Client: The target is a cupin domain-containing protein from a Nitrospirota bacterium.

Target sequence: MILRKASDMKRTWCGALIALLWLGGCAAVPSPGAPDFSRPEIADLQAQLERDPIRPGETVRITRLVESPDMSGLLVQIQGAMPPHFHKRTQEVIYLLRGEGMLQLGTERMPIKAGAVVRVPAGRMHTFTSQGPAPAVFFVVTTPRWDEQDRVMAPE

Starting minibinder: SLELIEELAEKAADAMDEVQAEYKEGKREIKAAGGDPELQKLLNEERRGYYEEFEAIMIRLDELRQ

The predicted pose of the binder on its target:
Amino acid sequence: MILRKASDMKRTWCGALIALLWLGGCAAVPSPGAPDFSRPEIADLQAQLERDPIRPGETVRITRLVESPDMSGLLVQIQGAMPPHFHKRTQEVIYLLRGEGMLQLGTERMPIKAGAVVRVPAGRMHTFTSQGPAPAVFFVVTTPRWDEQDRVMAPE
Amino acid sequence: SLELIEELAEKAADAMDEVQAEYKEGKREIKAAGGDPELQKLLNEERRGYYEEFEAIMIRLDELRQ
């Protein structure tokens, strides 16, 4: 009770003022060495799988394949049960290339196999549990560009 | 309008950034005070409530986009 009450008042006031001040300052700094997004990107997903396979003990491994200012194309490998999560701002389209398992999207559970395409809206709780002997392999497109800090793990 | 809906979605996400920061701070305070498991349970319940509210807001905004 005491923690929440004091925290709510201070953070509401400070958050609004601080955001205005910081937005003005941060906009002035240029980004050296910016990627050239005017050129096409070509990635070899199979070669990337061979170069960067998911390791024993890992549940998920994410590799960036292609990117633009407002989207990312990702290789995602999953084994076992991925923790439930949502993205605050990021919408995903996921394409299951290899494997099979159980997708949960909100309260709905759906078995999916290779060939499945799923859209995951921003803010929607989701998870996947791999059910095959080999890791599941996804190609994932995000909009906006992938930001790992936008991902929020579900409460226990 | 779609512009208003997107602004509300961004404001909801900003509020969620603050919820995550508050949770991390609360966890540190509880640990520093001896790690009372009842206080940790209450903090987790508060976070869960905010996460559920956020999902409901985002679903409602999706409905308004249609």

Consultant: All structures and binding changes here are computed predictions, not laboratory measurements.

Client: The first mutant swaps F to Y at position 54, in the binder's second helix, where the ring rests against target F86, K88 and G123. What happens?

Consultant: Computed binding goes down, so the starting design remains the baseline. The mutant has no reliable placement on the target. The added hydroxyl may be hard to fit into a snug spot.

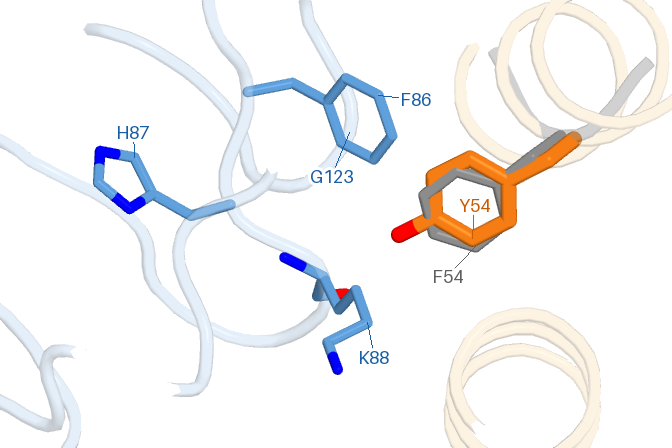
F to Y at position 54, overlaid on the baseline pose, with the old side chain gray, the new one orange, and target F86, H87, K88 and G123 blue. These views use one predicted model apiece and draw its polar contacts as dashes; the text goes by what most predictions agree on, which may be fewer bonds.

Client: What about M to N at position 58, on the same helix, touching target A122 and G123?

Consultant: Predicted affinity is about level, and the baseline stays. The binder shifts, its N58 touches only G123, and its E10 meets target R89. That contact may offset the lost packing.

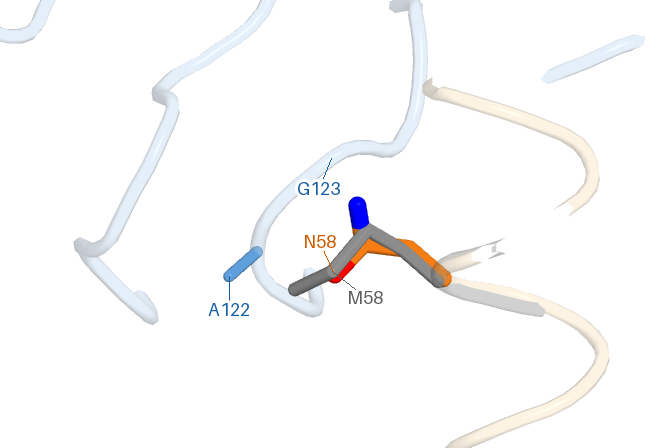
M to N at position 58, with target A122 and G123.

Client: And M to F at position 16, in the first helix, where methionine leans on target K88?

Consultant: A predicted gain, and the new baseline. The ring reaches target F86 as well as K88, probably burying more nonpolar surface. The pose shifts: binder R47 and Y51 gain hydrogen bonds to the backbone of target M153 and G123, respectively, while binder Q20 and E55 lose theirs to the target.

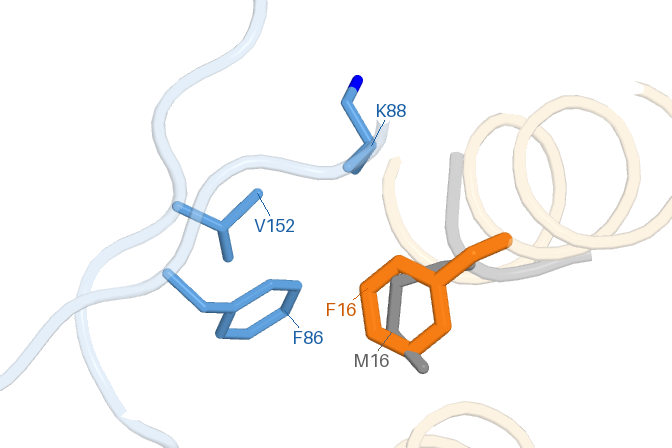
M to F at position 16, with target F86, K88 and V152.

Client: Next come A to R at position 13 and D to E at position 62. The alanine sits against target K88 and R89; the aspartate forms a salt bridge with target R119 and touches P121.

Consultant: Predicted affinity falls sharply, and neither swap is kept. No dependable pose emerges. Arginine could crowd and repel the two positive target residues, but the swaps' effects cannot be separated.

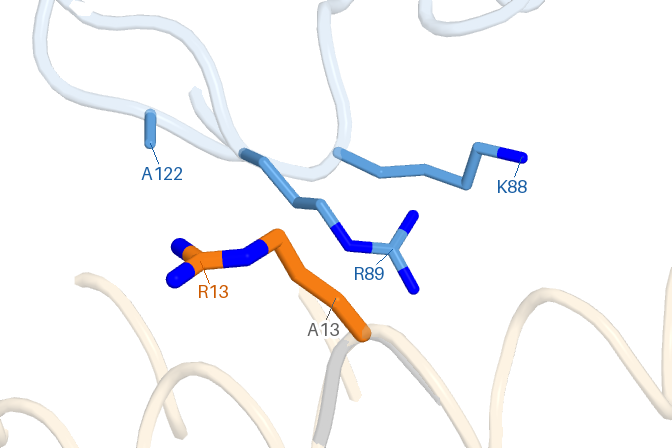
A to R at position 13, overlaid on the baseline pose with target K88, R89 and A122.

Client: Suppose that partner of target R119 changes alone, D to Y at position 62?

Consultant: This is a poorer predicted binder, so the aspartate stays. The tyrosine only grazes R119 in a shifted pose. Binder F16 and I59 pick up target V152 and R124, respectively, but apparently that cannot replace a charge pair.

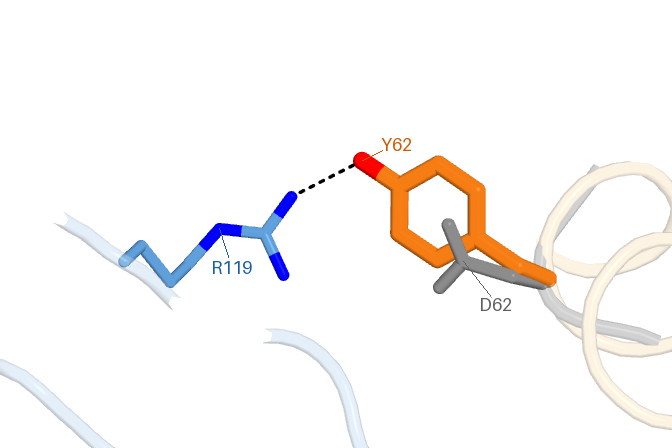
D to Y at position 62, with target R119.

Client: How about D to H at position 62, together with D to E at position 14? These aspartates pair with target R119 and R89, respectively.

Consultant: The result is a predicted loss, leaving the baseline alone. The histidine has no lasting contact, and the glutamate hardly reaches R89. Losing either salt bridge could be responsible; keeping a charge does not guarantee keeping its geometry.

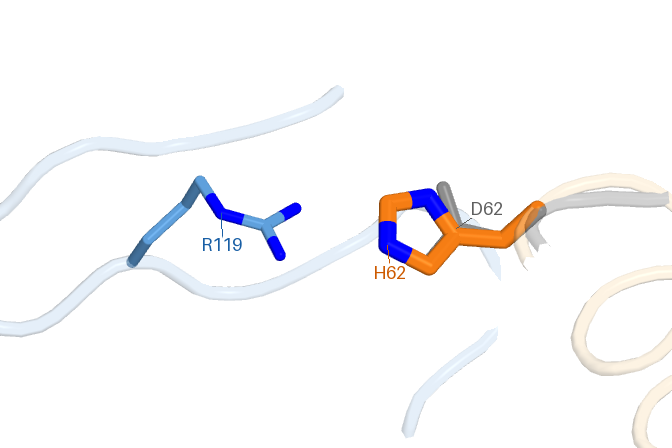
D to H at position 62, with target R119.

Client: What of K to E at position 11, a first-helix residue without a consistent target contact?

Consultant: Computed binding is essentially unchanged, and the swap is not carried forward. The glutamate finds no steady partner either, which probably explains why reversing the charge matters little.

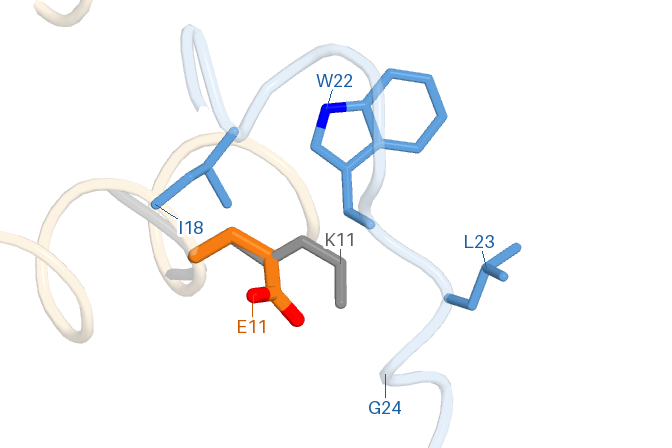
K to E at position 11, with target I18, W22, L23 and G24.

Client: Back to the methionine against target A122 and G123: M to H at position 58?

Consultant: A large predicted loss, so methionine stays. The mutant cannot be placed with confidence. A rigid, polar ring may fit this loop poorly compared with a flexible, nonpolar chain.

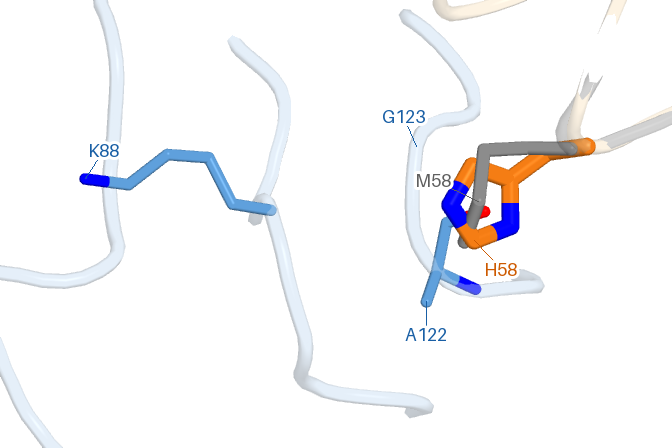
M to H at position 58, overlaid on the baseline pose with target K88, A122 and G123.

Client: And M to Y at position 58, against those same two target residues?

Consultant: Computed binding goes down steeply, and the baseline holds. Again there is no trustworthy pose. Alanine and glycine let the binder come close to the target's backbone, perhaps leaving too little room for a ring.

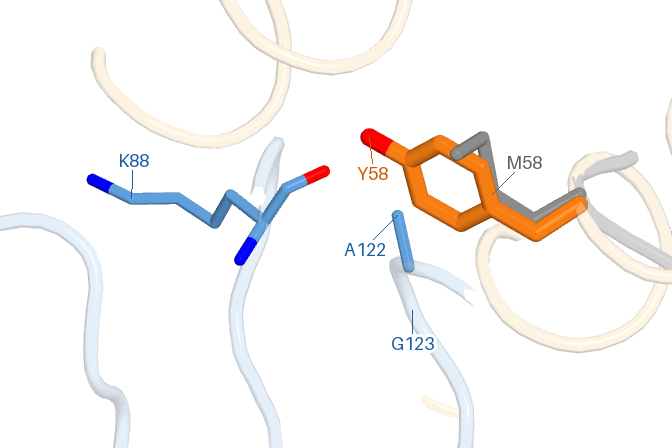
M to Y at position 58, overlaid on the baseline pose with target K88, A122 and G123.

Client: Another mutant combines A to E at position 13, beside target K88 and R89, with I to E at position 59, which brushes target R124.

Consultant: It is expected to be a much weaker binder and is set aside. Although the charges look complementary, no convincing complex forms. Both mutants that enlarge binder A13 fare badly, hinting at limited space, but each carries a second swap.

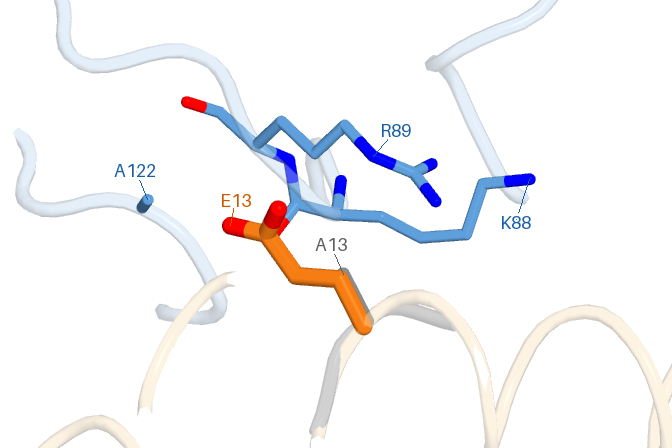
A to E at position 13, overlaid on the baseline pose with target K88, R89 and A122.

Client: What does M to N at position 58 do now that the binder carries F16? The methionine still touches target A122 and G123.

Consultant: This time predicted affinity falls a long way, and methionine is retained. Asparagine touches both residues, but the binder moves, and its R47 and Y51 lose their hydrogen bonds to the target's backbone. The pose adopted with F16 seems to depend more on methionine, so a swap tolerated in one design can be costly in another.

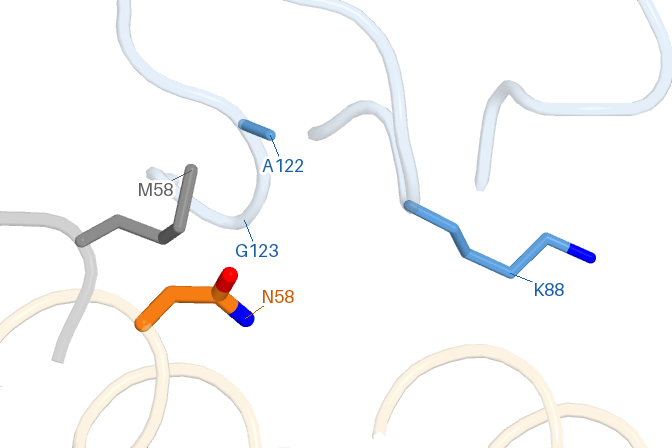
M to N at position 58, with target K88, A122 and G123.

Client: Then D to T at position 17, in the first helix, where aspartate forms salt bridges with target K88 and R89?

Consultant: There is little predicted change, and the baseline keeps aspartate. Threonine hydrogen-bonds to K88, while binder R47 and I59 gain contacts with target P155 and R124, respectively. Together these may make up for the salt bridges.

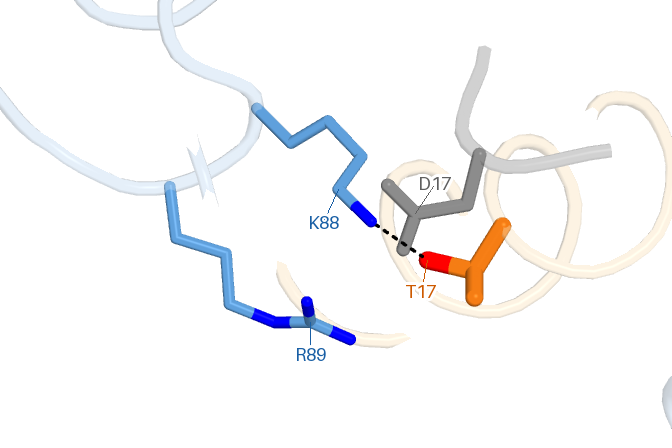
D to T at position 17, with target K88 and R89.

Client: What about N to I at position 44? This second-helix asparagine hydrogen-bonds to target E156.

Consultant: The mutant is a far poorer predicted binder and is dropped. Its position on the target is uncertain. Isoleucine's side chain cannot make that hydrogen bond, and its branched shape may also fit badly.

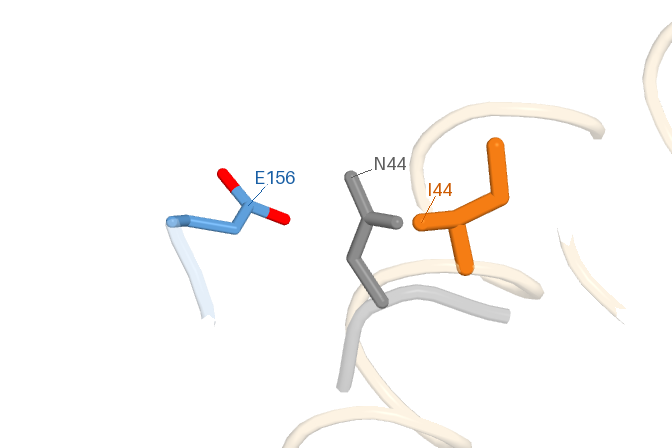
N to I at position 44, overlaid on the baseline pose with target E156.

Client: On the same helix, Y to M at position 51? Tyrosine lies against target F86 and M125 and hydrogen-bonds to the backbone of G123 and M125.

Consultant: Computed binding goes up, making this the baseline. Methionine nestles among target F86, V152, A154 and P155. Binder F16 also reaches V152, and binder Q20 regains its hydrogen bond to target K88. Flexible packing in this nonpolar patch seems to outweigh tyrosine's hydrogen bonds.

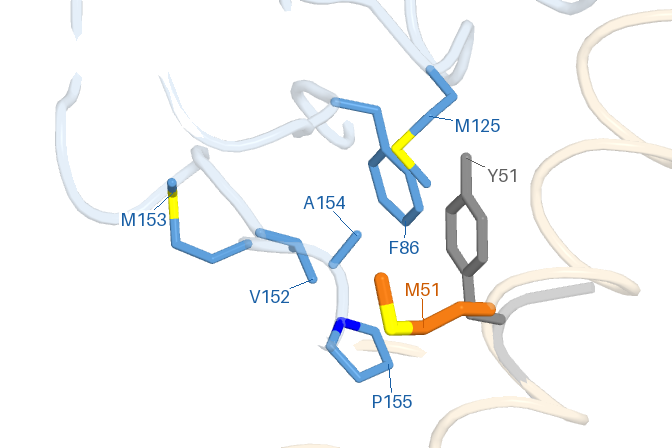
Y to M at position 51, with target F86, M125, V152, M153, A154 and P155.

Client: And E to I at position 46, where the second helix skims target A6, M9 and K10?

Consultant: That brings a predicted loss, so glutamate remains. Isoleucine settles against A6 and M9, but binder Q20 loses target K88, and binder I30 loses target I2. The local packing may come at the expense of contacts elsewhere.

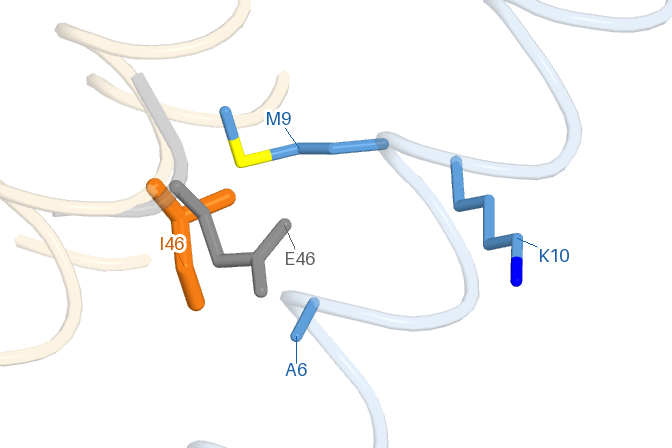
E to I at position 46, with target A6, M9 and K10.

Client: Now E to R at position 25, with Y to Q at position 50. The first-helix glutamate touches target K5; the second-helix tyrosine contacts target M9, K10 and W13 and hydrogen-bonds to K10's backbone.

Consultant: Predicted affinity rises, and both swaps enter the baseline. Arginine has no stable partner, and glutamine only brushes W13. In the shifted pose, binder R47 and R48 engage target P155, and binder M51 meets target M125. Releasing the target's N-terminal stretch may let the binder sit better, though neither swap can be credited alone.

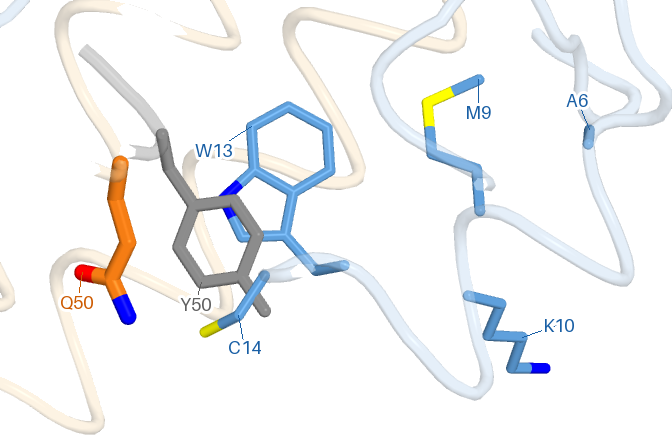
Y to Q at position 50, with target A6, M9, K10, W13 and C14.

Client: What follows from N to G at position 44, where asparagine now rests on target P155?

Consultant: A much weaker binder is expected, so asparagine stays. No reliable arrangement appears. Glycine removes the side chain and can destabilize a helix. Given the isoleucine result, asparagine's particular size and polarity probably matter.

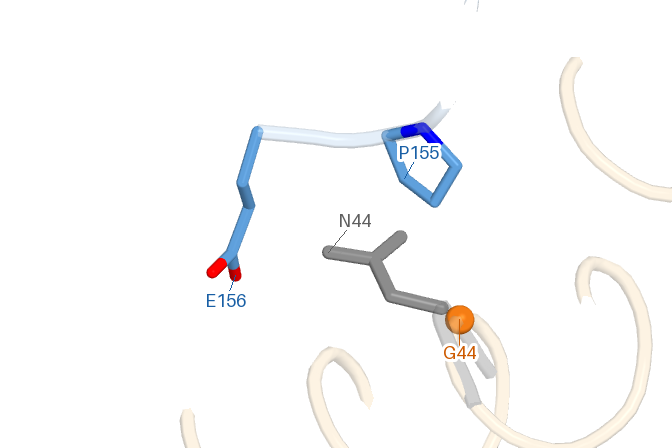
N to G at position 44, overlaid on the baseline pose with target P155 and E156.

Client: And R to F at position 47? This second-helix arginine touches target P155 and hydrogen-bonds to the backbone of M153.

Consultant: It is a better predicted binder and becomes the baseline. The pose adjusts, and the ring lies against target V152 and P155. Covering these nonpolar side chains is apparently worth more than the hydrogen bond.

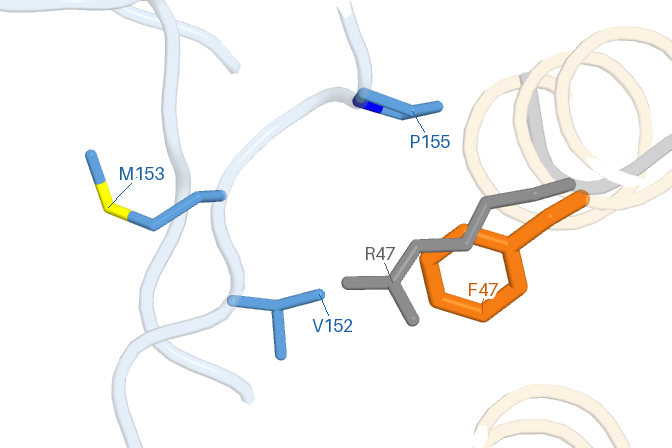
R to F at position 47, with target V152, M153 and P155.

Client: Which design is best overall?

Consultant: That one, with a large predicted gain over the start. It carries F16, R25, F47, Q50 and M51.

Its sequence: SLELIEELAEKAADAFDEVQAEYKRGKREIKAAGGDPELQKLLNEEFRGQMEEFEAIMIRLDELRQ

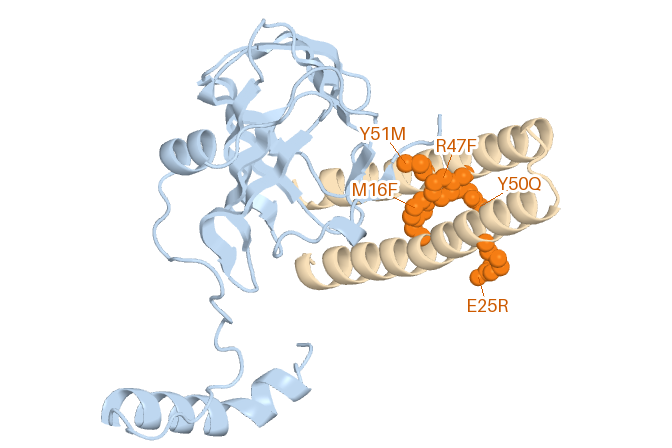
The final complex, with the target pale blue, the binder pale orange, and side chains that differ from the start as orange spheres.

Client: So what does this target want from a binder?

Consultant: The predictions favor a nonpolar center: binder F16, F47, M51 and F54 covering the patch around target F86, V152 and P155, with flexible binder M58 against target A122 and G123. Around it, they favor acidic side chains facing positive ones: binder E10, D14 and D17 at the target's K88 and R89 loop, and binder D62 at target R119 and R124, although position 17 tolerates threonine. They also favor asparagine at binder position 44 and, less certainly, a small residue at 13.

In the binder, they argue against tyrosine at 54, rings or asparagine at 58, and giving up the salt bridge at 62. Extra packing against the target's N-terminal stretch shows no predicted benefit.